# Side-chain changes in a nanobody against a Bacillaceae DNA-binding protein

The starting design is a 126-residue nanobody (VHH), modelled against a DNA-binding protein from Bacillaceae. Every structure and binding outcome here is computed, and none is measured.

Target sequence: MEYEEFQNRINEFKQLEMTIPRYYEYIDDDIELTPNDIASIFQKDVKRVRCWFNPGLKHGALPSIDPTRHRCTGRQLKEWLFKRDLRSLMKDKKFMELR

Starting design: QVQLVESGGGLVQAGDSLRLSCAASGRTLRFQTIGWFRQALGKEREFVAVINGLGGNTYYTDSVKGRFTISRDNAKNTVYLQMNSLKPEDTAVYYCARAKRLSTDDPDRVEEYKYWGQGTQVTVSS

Structure prediction before any mutation:
């Protein structure tokens, strides 16, 4: 399942009472975020968040729109998070039944 | 996308108070940097006030400092502009807007904002 399909069907998942991270709903696709912004939203150490942009990161780095200072769009962040969340979602029997 | 709707405008006398509201349909304003701008007839849109989404810091243009207060109510998903001691020169269409970035160094620049409301008219008679 691709990110765009997941986002379009998020209400179906909620009707099945699946636990869906709320950031898919409240972070707009086109908002720009810095590592400090992300750290504040997710209540994480900013040093941990900066590692998400590391090119050698397992399963791919969080893209940056600024070559000198790390910054991403809400869509880039959510797509990156979705690649990590998908493995957990694929284990949920209710999610597989929607396919 | 984000659709912003201003309300609370009207015709008042100098010295009166008025509270403007900025609400979003279908989207939370939590974490968003929301600014108020105004445009008088025949003039360019000018900055009035901003509230940062993270930390809630506020900034005002000099002509409204001490008279206007911007605030956020997350439970109502609304940003307010409380306008006290209104003057005829405050007469304008007031717009709320959401910034392109969650954090910006230039919150008083129109180009830093992507989504705009339709505006609400405030008219202050002498």
């Amino acid at each position: 399942m691709e990110y765009e399909e997941f986002q379009n069907r998020i209400n179906e998942f909620k009707q099945l009472e699946m636990t869906i991270p709320r950031y898919y709903e409240y972070i707009d696709d086109d908002i720009e975020l810095t590592p400090n912004d992300i750290a504040s939203i997710f209540q994480k150490d900013v040093k941990r968040v900066r590692c998400w942009f590391n090119p050698g990161l397992k399963h791919g780095a969080l893209p940056s729109i600024d070559p000198t200072r790390h910054r991403c769009t809400g869509r880039q962040l959510k797509e990156w998070l979705f690649k990590r969340d998908l493995r957990s979602l694929m284990k949920d029997k209710k999610f597989m039944e929607l396919r | 996308q984000v659709q912003l709707v201003e309300s609370g405008g009207g015709l008042v006398q100098a010295g009166d108070s008025l509270r403007l509201s900025c609400a979003a349909s279908g989207r939370t304003l939590r974490f968003q940097t929301i600014g108020w701008f105004r445009q008088a007839l025949g003039k360019e849109r000018e900055f009035v006030a901003v509230i940062n989404g993270l930390g809630g810091n506020t900034y005002y243009t000099d002509s409204v400092k001490g008279r206007f207060t911007i605030s956020r109510d997350n439970a109502k998903n609304t940003v307010y502009l409380q306008m006290n001691s209104l003057k005829p020169e405050d007469t304008a269409v007031y717009y709320c807007a959401r910034a392109k970035r969650l954090s910006t160094d230039d919150p008083d620049r129109v180009e830093e904002y992507k989504y705009w409301g339709q505006g609400t008219q405030v008219t202050v008679s002498s």

Numbering is sequential along each chain, with no antibody scheme. The binder's CDR3 lies along an acidic target loop carrying Asp28, Asp30 and Glu32, and reaches the helical Asp37 and Ile41. CDR1 meets the target's Tyr26, Asp28 and Ile41, while CDR2 rests against its Asp37 and Ser40.

Each variant is built on and compared with the working design, the best so far. Changed residues are always the binder's.

## Phe31 to Leu and Arg101 to Tyr

Phe31 in CDR1 rests against the target's Tyr26 and Ile41. Arg101 in CDR3 forms a salt bridge with target Glu32, close to the like-charged target Arg71. With Leu31 and Tyr101, the binder is predicted to grip far worse. No reliable pose emerges, and this pair alone cannot show which change is responsible.

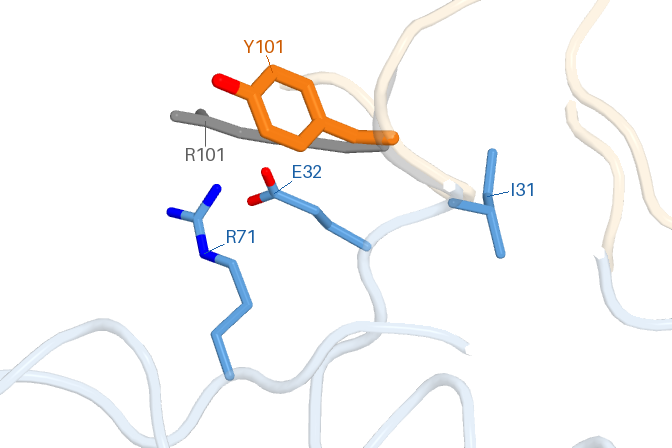
Arg101 to Tyr near target Ile31, Glu32 and Arg71, with the old side chain gray, the new one orange and target residues blue. Each close-up shows one of several predicted models, with close polar atoms joined by dashes; the text counts only contacts that most of the models share.

## Asp106 to Glu

Asp106 in CDR3 has no steady contact with the target. The Glu variant is predicted to bind about as tightly as the working design. Glu106 also stays clear, which probably explains the tolerance, although the binder's Leu102 loses contact with target Leu33.

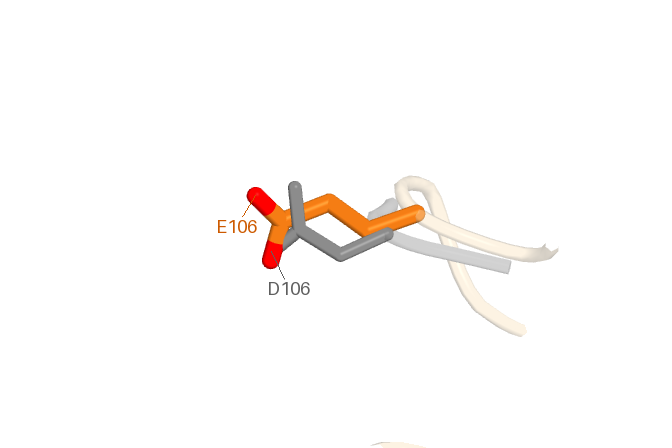
Asp106 to Glu, with no target residue close enough to draw.

## Asp105 to Glu

Neighbouring Asp105 likewise makes no lasting contact. With Glu here, the binder is expected to bind about as tightly. The longer side chain keeps the charge and still finds no partner. The starting design stands.

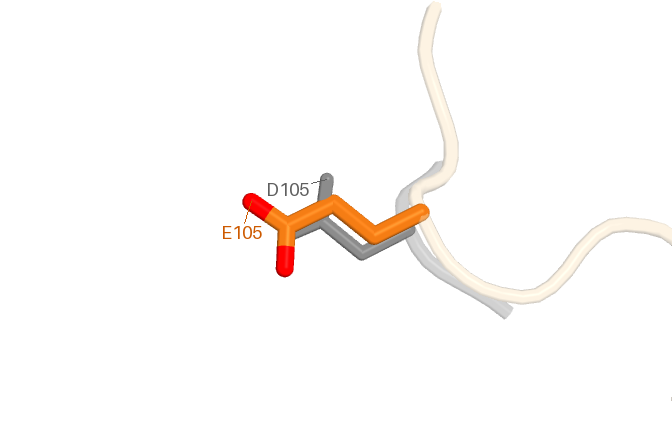
Asp105 to Glu, with no target residue within drawing range.

## Lys100 to Arg

Lys100 in CDR3 forms a backbone-to-backbone hydrogen bond with target Glu32. The change to Arg is computed to be roughly affinity-neutral and is not kept. The bond survives, as suits a main-chain interaction. Elsewhere, Leu102 loses its packing against target Leu33, and Lys114 against target Asp30.

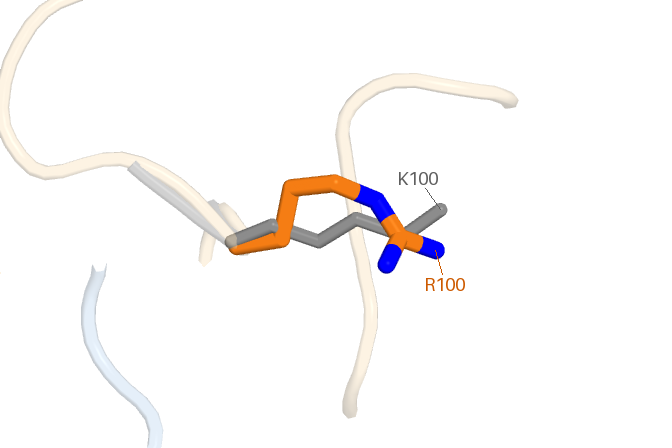
Lys100 to Arg, with no target residue near enough to show.

## Arg98 to Tyr and Ala99 to Tyr

Arg98 in CDR3 forms salt bridges with the target's Asp28 and Asp30, while Ala99 only grazes target Ile31. With both changed to Tyr, predicted binding is greatly weakened. The model finds no convincing placement. Lost charge pairing or crowding by the rings could be responsible.

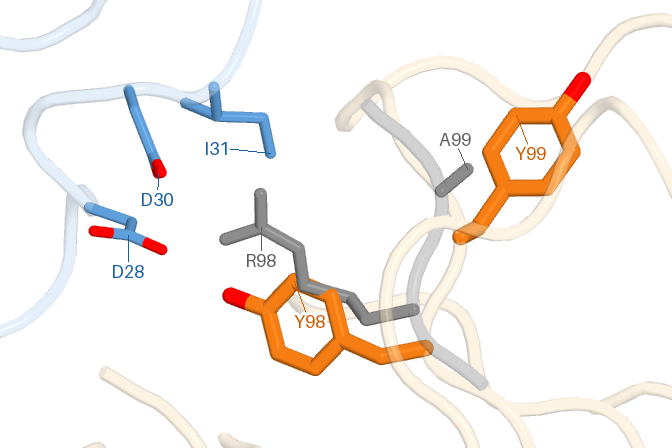
Arg98 to Tyr and Ala99 to Tyr beside target Asp28, Asp30 and Ile31.

## Leu102 to Glu

Leu102 in CDR3 nestles among the target's Ile31, Leu33, Asp37 and Ile41, and its backbone hydrogen-bonds to that of target Glu32. With Glu, the modelled grip is far worse. No dependable pose remains, probably because a carboxylate suits neither the hydrophobic patch nor the adjacent Asp37.

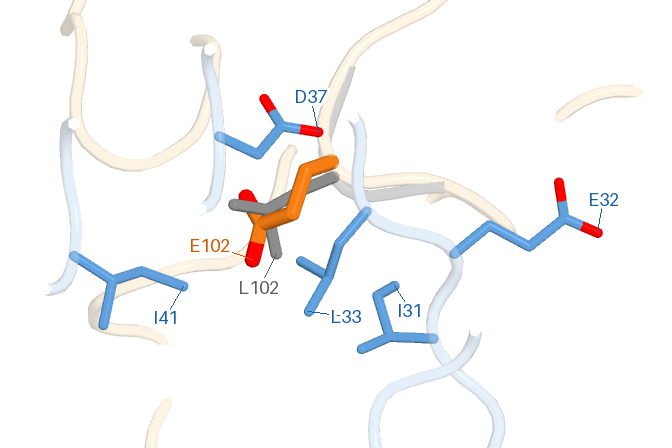
Leu102 to Glu among target Ile31, Glu32, Leu33, Asp37 and Ile41.

## Thr28 to Leu

Thr28 in CDR1 leans on target Tyr26. The Leu variant is predicted to bind more tightly and becomes the working design. Leu28 touches the same tyrosine, and its larger, nonpolar side chain plausibly covers the ring better.

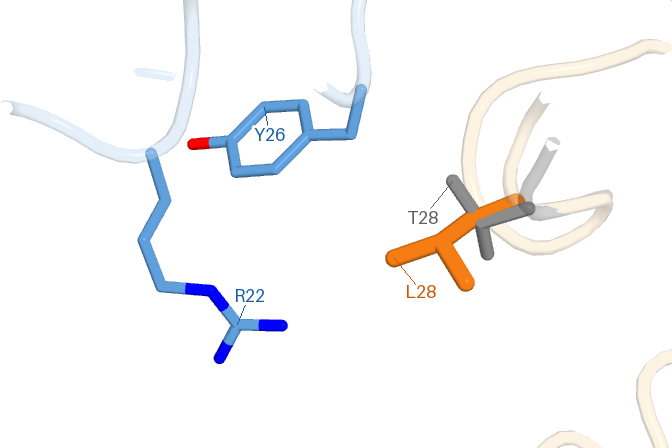
Thr28 to Leu near target Arg22 and Tyr26.

## Gln32 to Ala

In the working design, Gln32 of CDR1 hydrogen-bonds to target Asp28. With Ala, the binder is expected to bind more tightly, so the change is carried forward alongside Leu28. Ala32 makes no steady contact, but the binder's Arg30 now lies against target Tyr26. The smaller side chain may let CDR1 settle in a way that outweighs the lost bond.

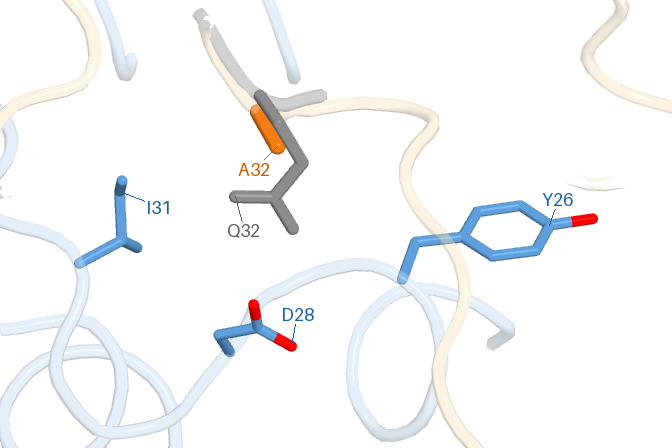
Gln32 to Ala near target Tyr26, Asp28 and Ile31.

## Phe31 to Leu

Phe31, still against target Tyr26 and Ile41, now changes on its own. Leu is computed to be about affinity-neutral and is not adopted. It keeps both partners, though Arg98 loses a packing contact it has in the working design with target Ile31. An aromatic ring appears unnecessary here.

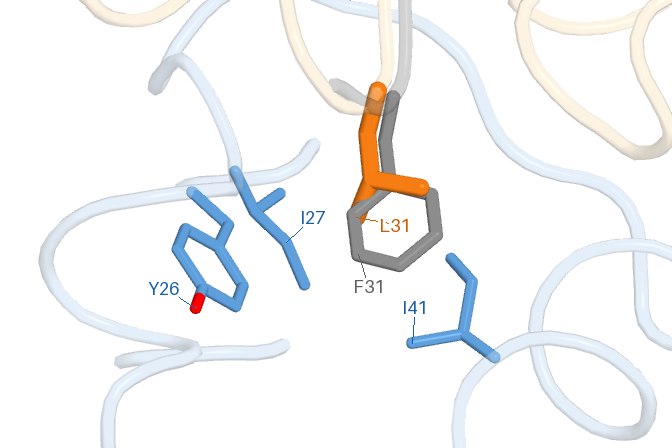
Phe31 to Leu beside target Tyr26, Ile27 and Ile41.

## Arg98 to Asn

Arg98 pairs with the target's Asp28 and Asp30 and touches its Ile31. With Asn, predicted binding falls far below that of the working design. The complex has no trustworthy pose. Short, neutral Asn cannot form the salt bridges, and their loss could also account for the earlier Tyr98 result.

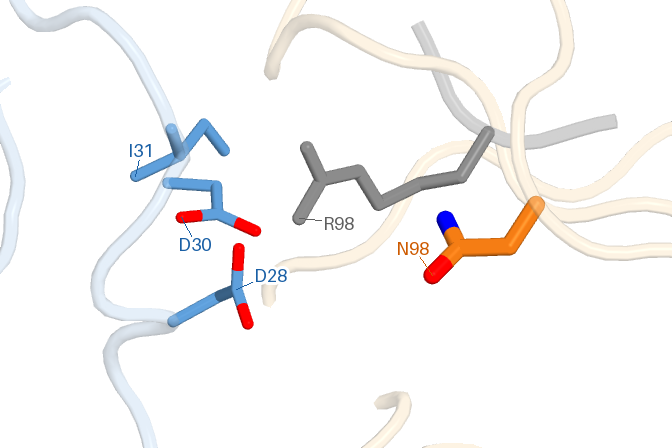
Arg98 to Asn beside target Asp28, Asp30 and Ile31.

## Arg101 to Tyr

Arg101 lies along target Glu32 and pairs with its charge, near target Arg71. With Tyr as the only change, the binder is predicted to grip far worse. It has no reliable placement, suggesting that the salt bridge is worth more than any relief from repulsion by Arg71. Since Leu31 alone is tolerated, Tyr101 probably explains the first variant too.

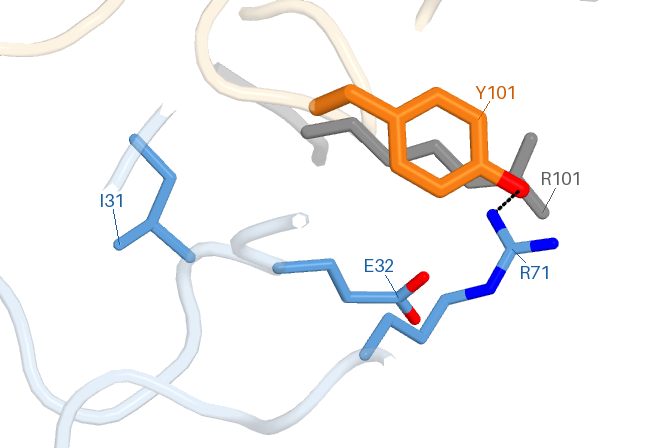
Arg101 to Tyr near target Ile31, Glu32 and Arg71.

## Leu102 to His

Leu102 here contacts target Ile31, Leu33 and Asp37 and keeps its backbone bond to target Glu32. The His variant is predicted to bind far less tightly than the working design. No credible pose is found. A flat, polar ring seems no better suited than Glu to this largely hydrophobic spot.

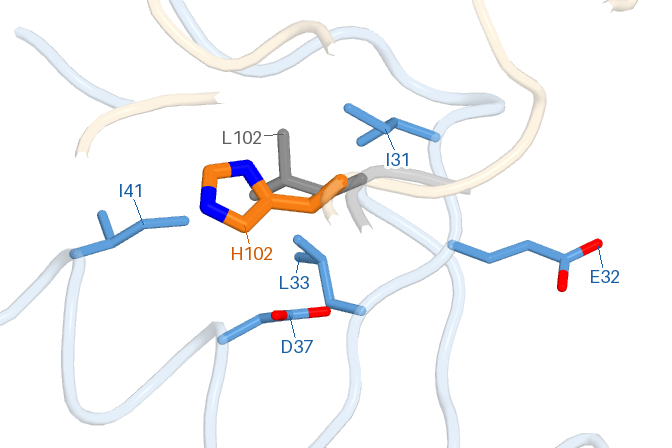
Leu102 to His among target Ile31, Glu32, Leu33, Asp37 and Ile41.

## Ala99 to Gln

Ala99 in CDR3 just brushes target Ile31. With Gln, the binder is expected to bind about as tightly, and Ala stays. Gln99 makes the same marginal contact, so the position seems to have spare room without offering Gln a useful partner.

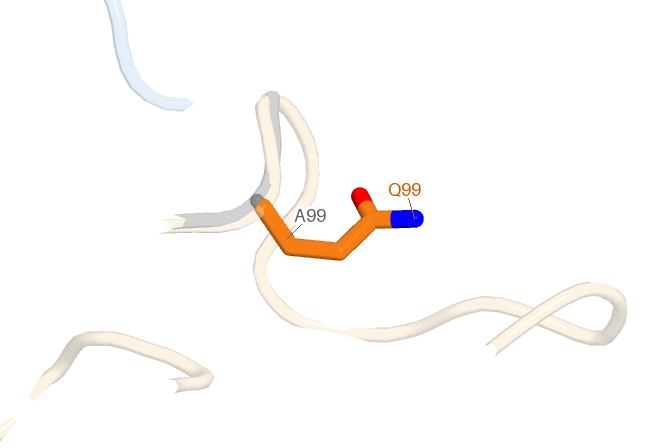
Ala99 to Gln, with no target residue close enough to draw.

## Phe31 to Val

A smaller, branched side chain replaces the Phe31 ring against target Tyr26 and Ile41. Val is modelled as roughly affinity-neutral. It reaches both residues, while Arg98 again loses contact with target Ile31. Modest hydrophobic bulk appears sufficient.

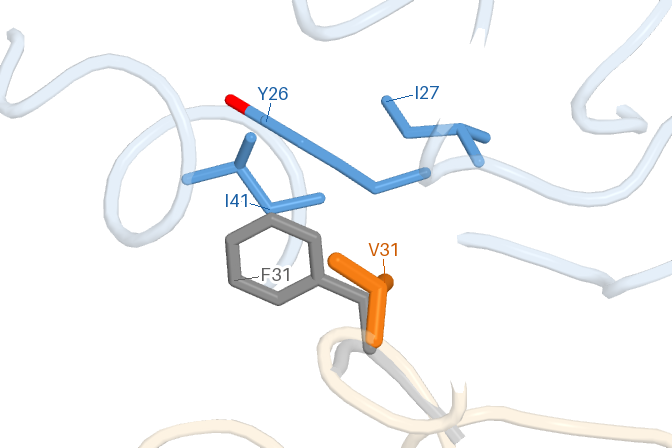
Phe31 to Val beside target Tyr26, Ile27 and Ile41.

## Phe31 to Ile

Ile takes the same place, where Phe31 meets target Tyr26 and Ile41. Predicted binding is essentially unchanged, and Phe stays. The new side chain keeps those contacts and adds target Ile27, but Leu54 leaves target Ser40 and Arg98 leaves target Ile31. The gain and losses may offset one another.

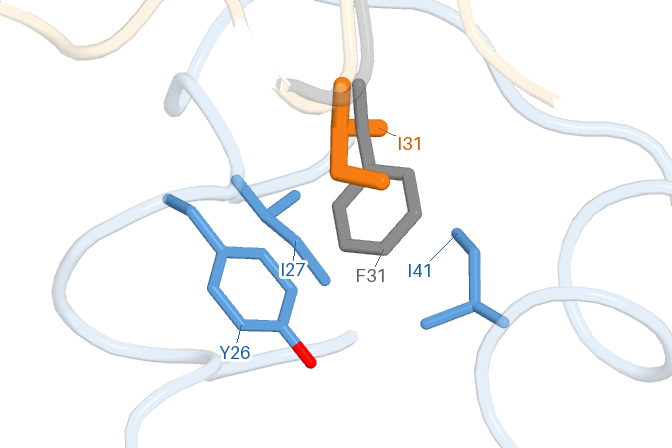
Phe31 to Ile beside target Tyr26, Ile27 and Ile41.

## Arg30 to Tyr and Gly53 to Leu

Arg30 in CDR1 rests on target Tyr26, and Gly53 in CDR2 has no steady contact. With Tyr30 and Leu53, the binder is predicted to grip better, and both join the working design.

Tyr30 keeps the Tyr26 contact, while Leu53 stays off the target. Phe31 gains target Ile27, Leu54 loses target Asp37, and Arg98 loses target Ile31. Aromatic packing or a reshaped CDR2 could help, but neither change is tested alone.

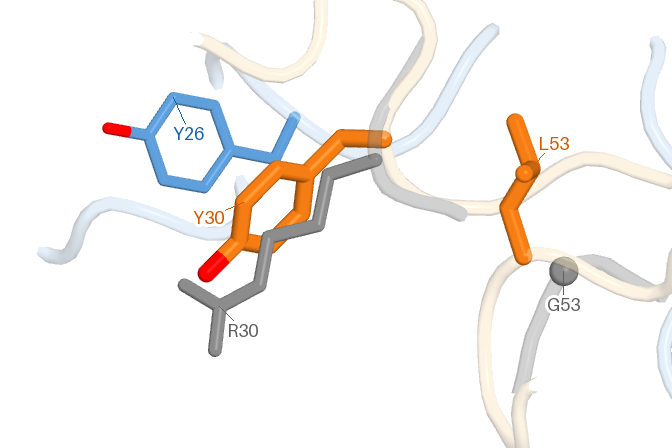
Arg30 to Tyr and Gly53 to Leu, shown with target Tyr26.

## Leu102 to Arg and Lys114 to Thr

Leu102 touches target Leu33 and Asp37 and bonds to the backbone of target Glu32. Lys114 in CDR3 forms a salt bridge with target Asp30. With Arg102 and Thr114, the variant is predicted to bind far less tightly and is set aside. It yields no dependable pose. Another polar residue at 102 fits the earlier losses there, but the missing salt bridge may also contribute.

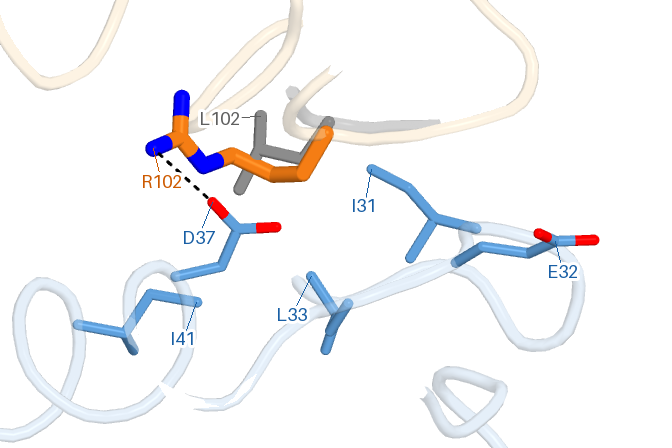
Leu102 to Arg among target Ile31, Glu32, Leu33, Asp37 and Ile41.

## The resulting design

The best design carries Thr28 to Leu, Arg30 to Tyr, Gln32 to Ala and Gly53 to Leu. It is predicted to bind far better than the start, with moderate confidence in the modelled interface. Leu28 no longer shows steady contact with target Tyr26, which Tyr30 and Phe31 now cover.

Final sequence: QVQLVESGGGLVQAGDSLRLSCAASGRLLYFATIGWFRQALGKEREFVAVINLLGGNTYYTDSVKGRFTISRDNAKNTVYLQMNSLKPEDTAVYYCARAKRLSTDDPDRVEEYKYWGQGTQVTVSS

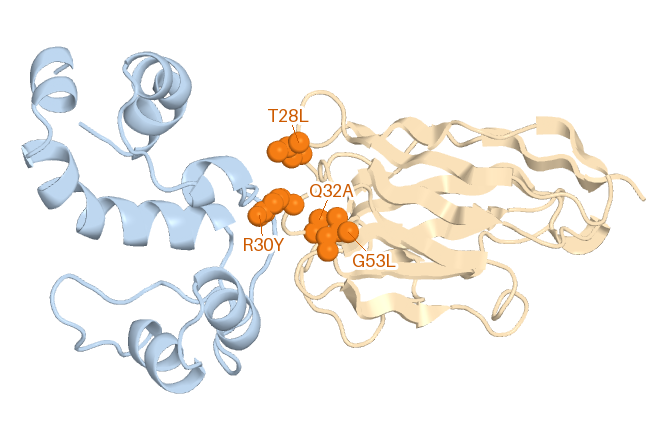
The whole final complex, with the target pale blue, the binder pale orange and side chains that differ from the start as orange spheres.

## What this target wants

The predictions favor positive charge facing the target's acidic loop, with binder Arg98 against Asp28 and Asp30 and binder Arg101 against Glu32. They also favor Leu102 beside target Leu33 and Asp37. Neutral replacements for those arginines and polar or charged ones for that leucine are best avoided, as every variant containing one loses its modelled pose.

Supporting contacts persist from start to finish but are not tested in isolation. The binder's Arg27 meets target Asp28, Ser103 meets Asp37, Lys114 and Tyr115 meet Asp30, and the backbones of 100 and 102 meet Glu32.

Around target Tyr26, the predictions favor a hydrophobic CDR1, with Leu at 28, a small residue at 32 and Phe, Leu, Val or Ile at 31. Tyr30 and Leu53 are supported only as a pair. The substitutions tried singly at binder positions 99, 100, 105 and 106 are tolerated but offer no predicted gain.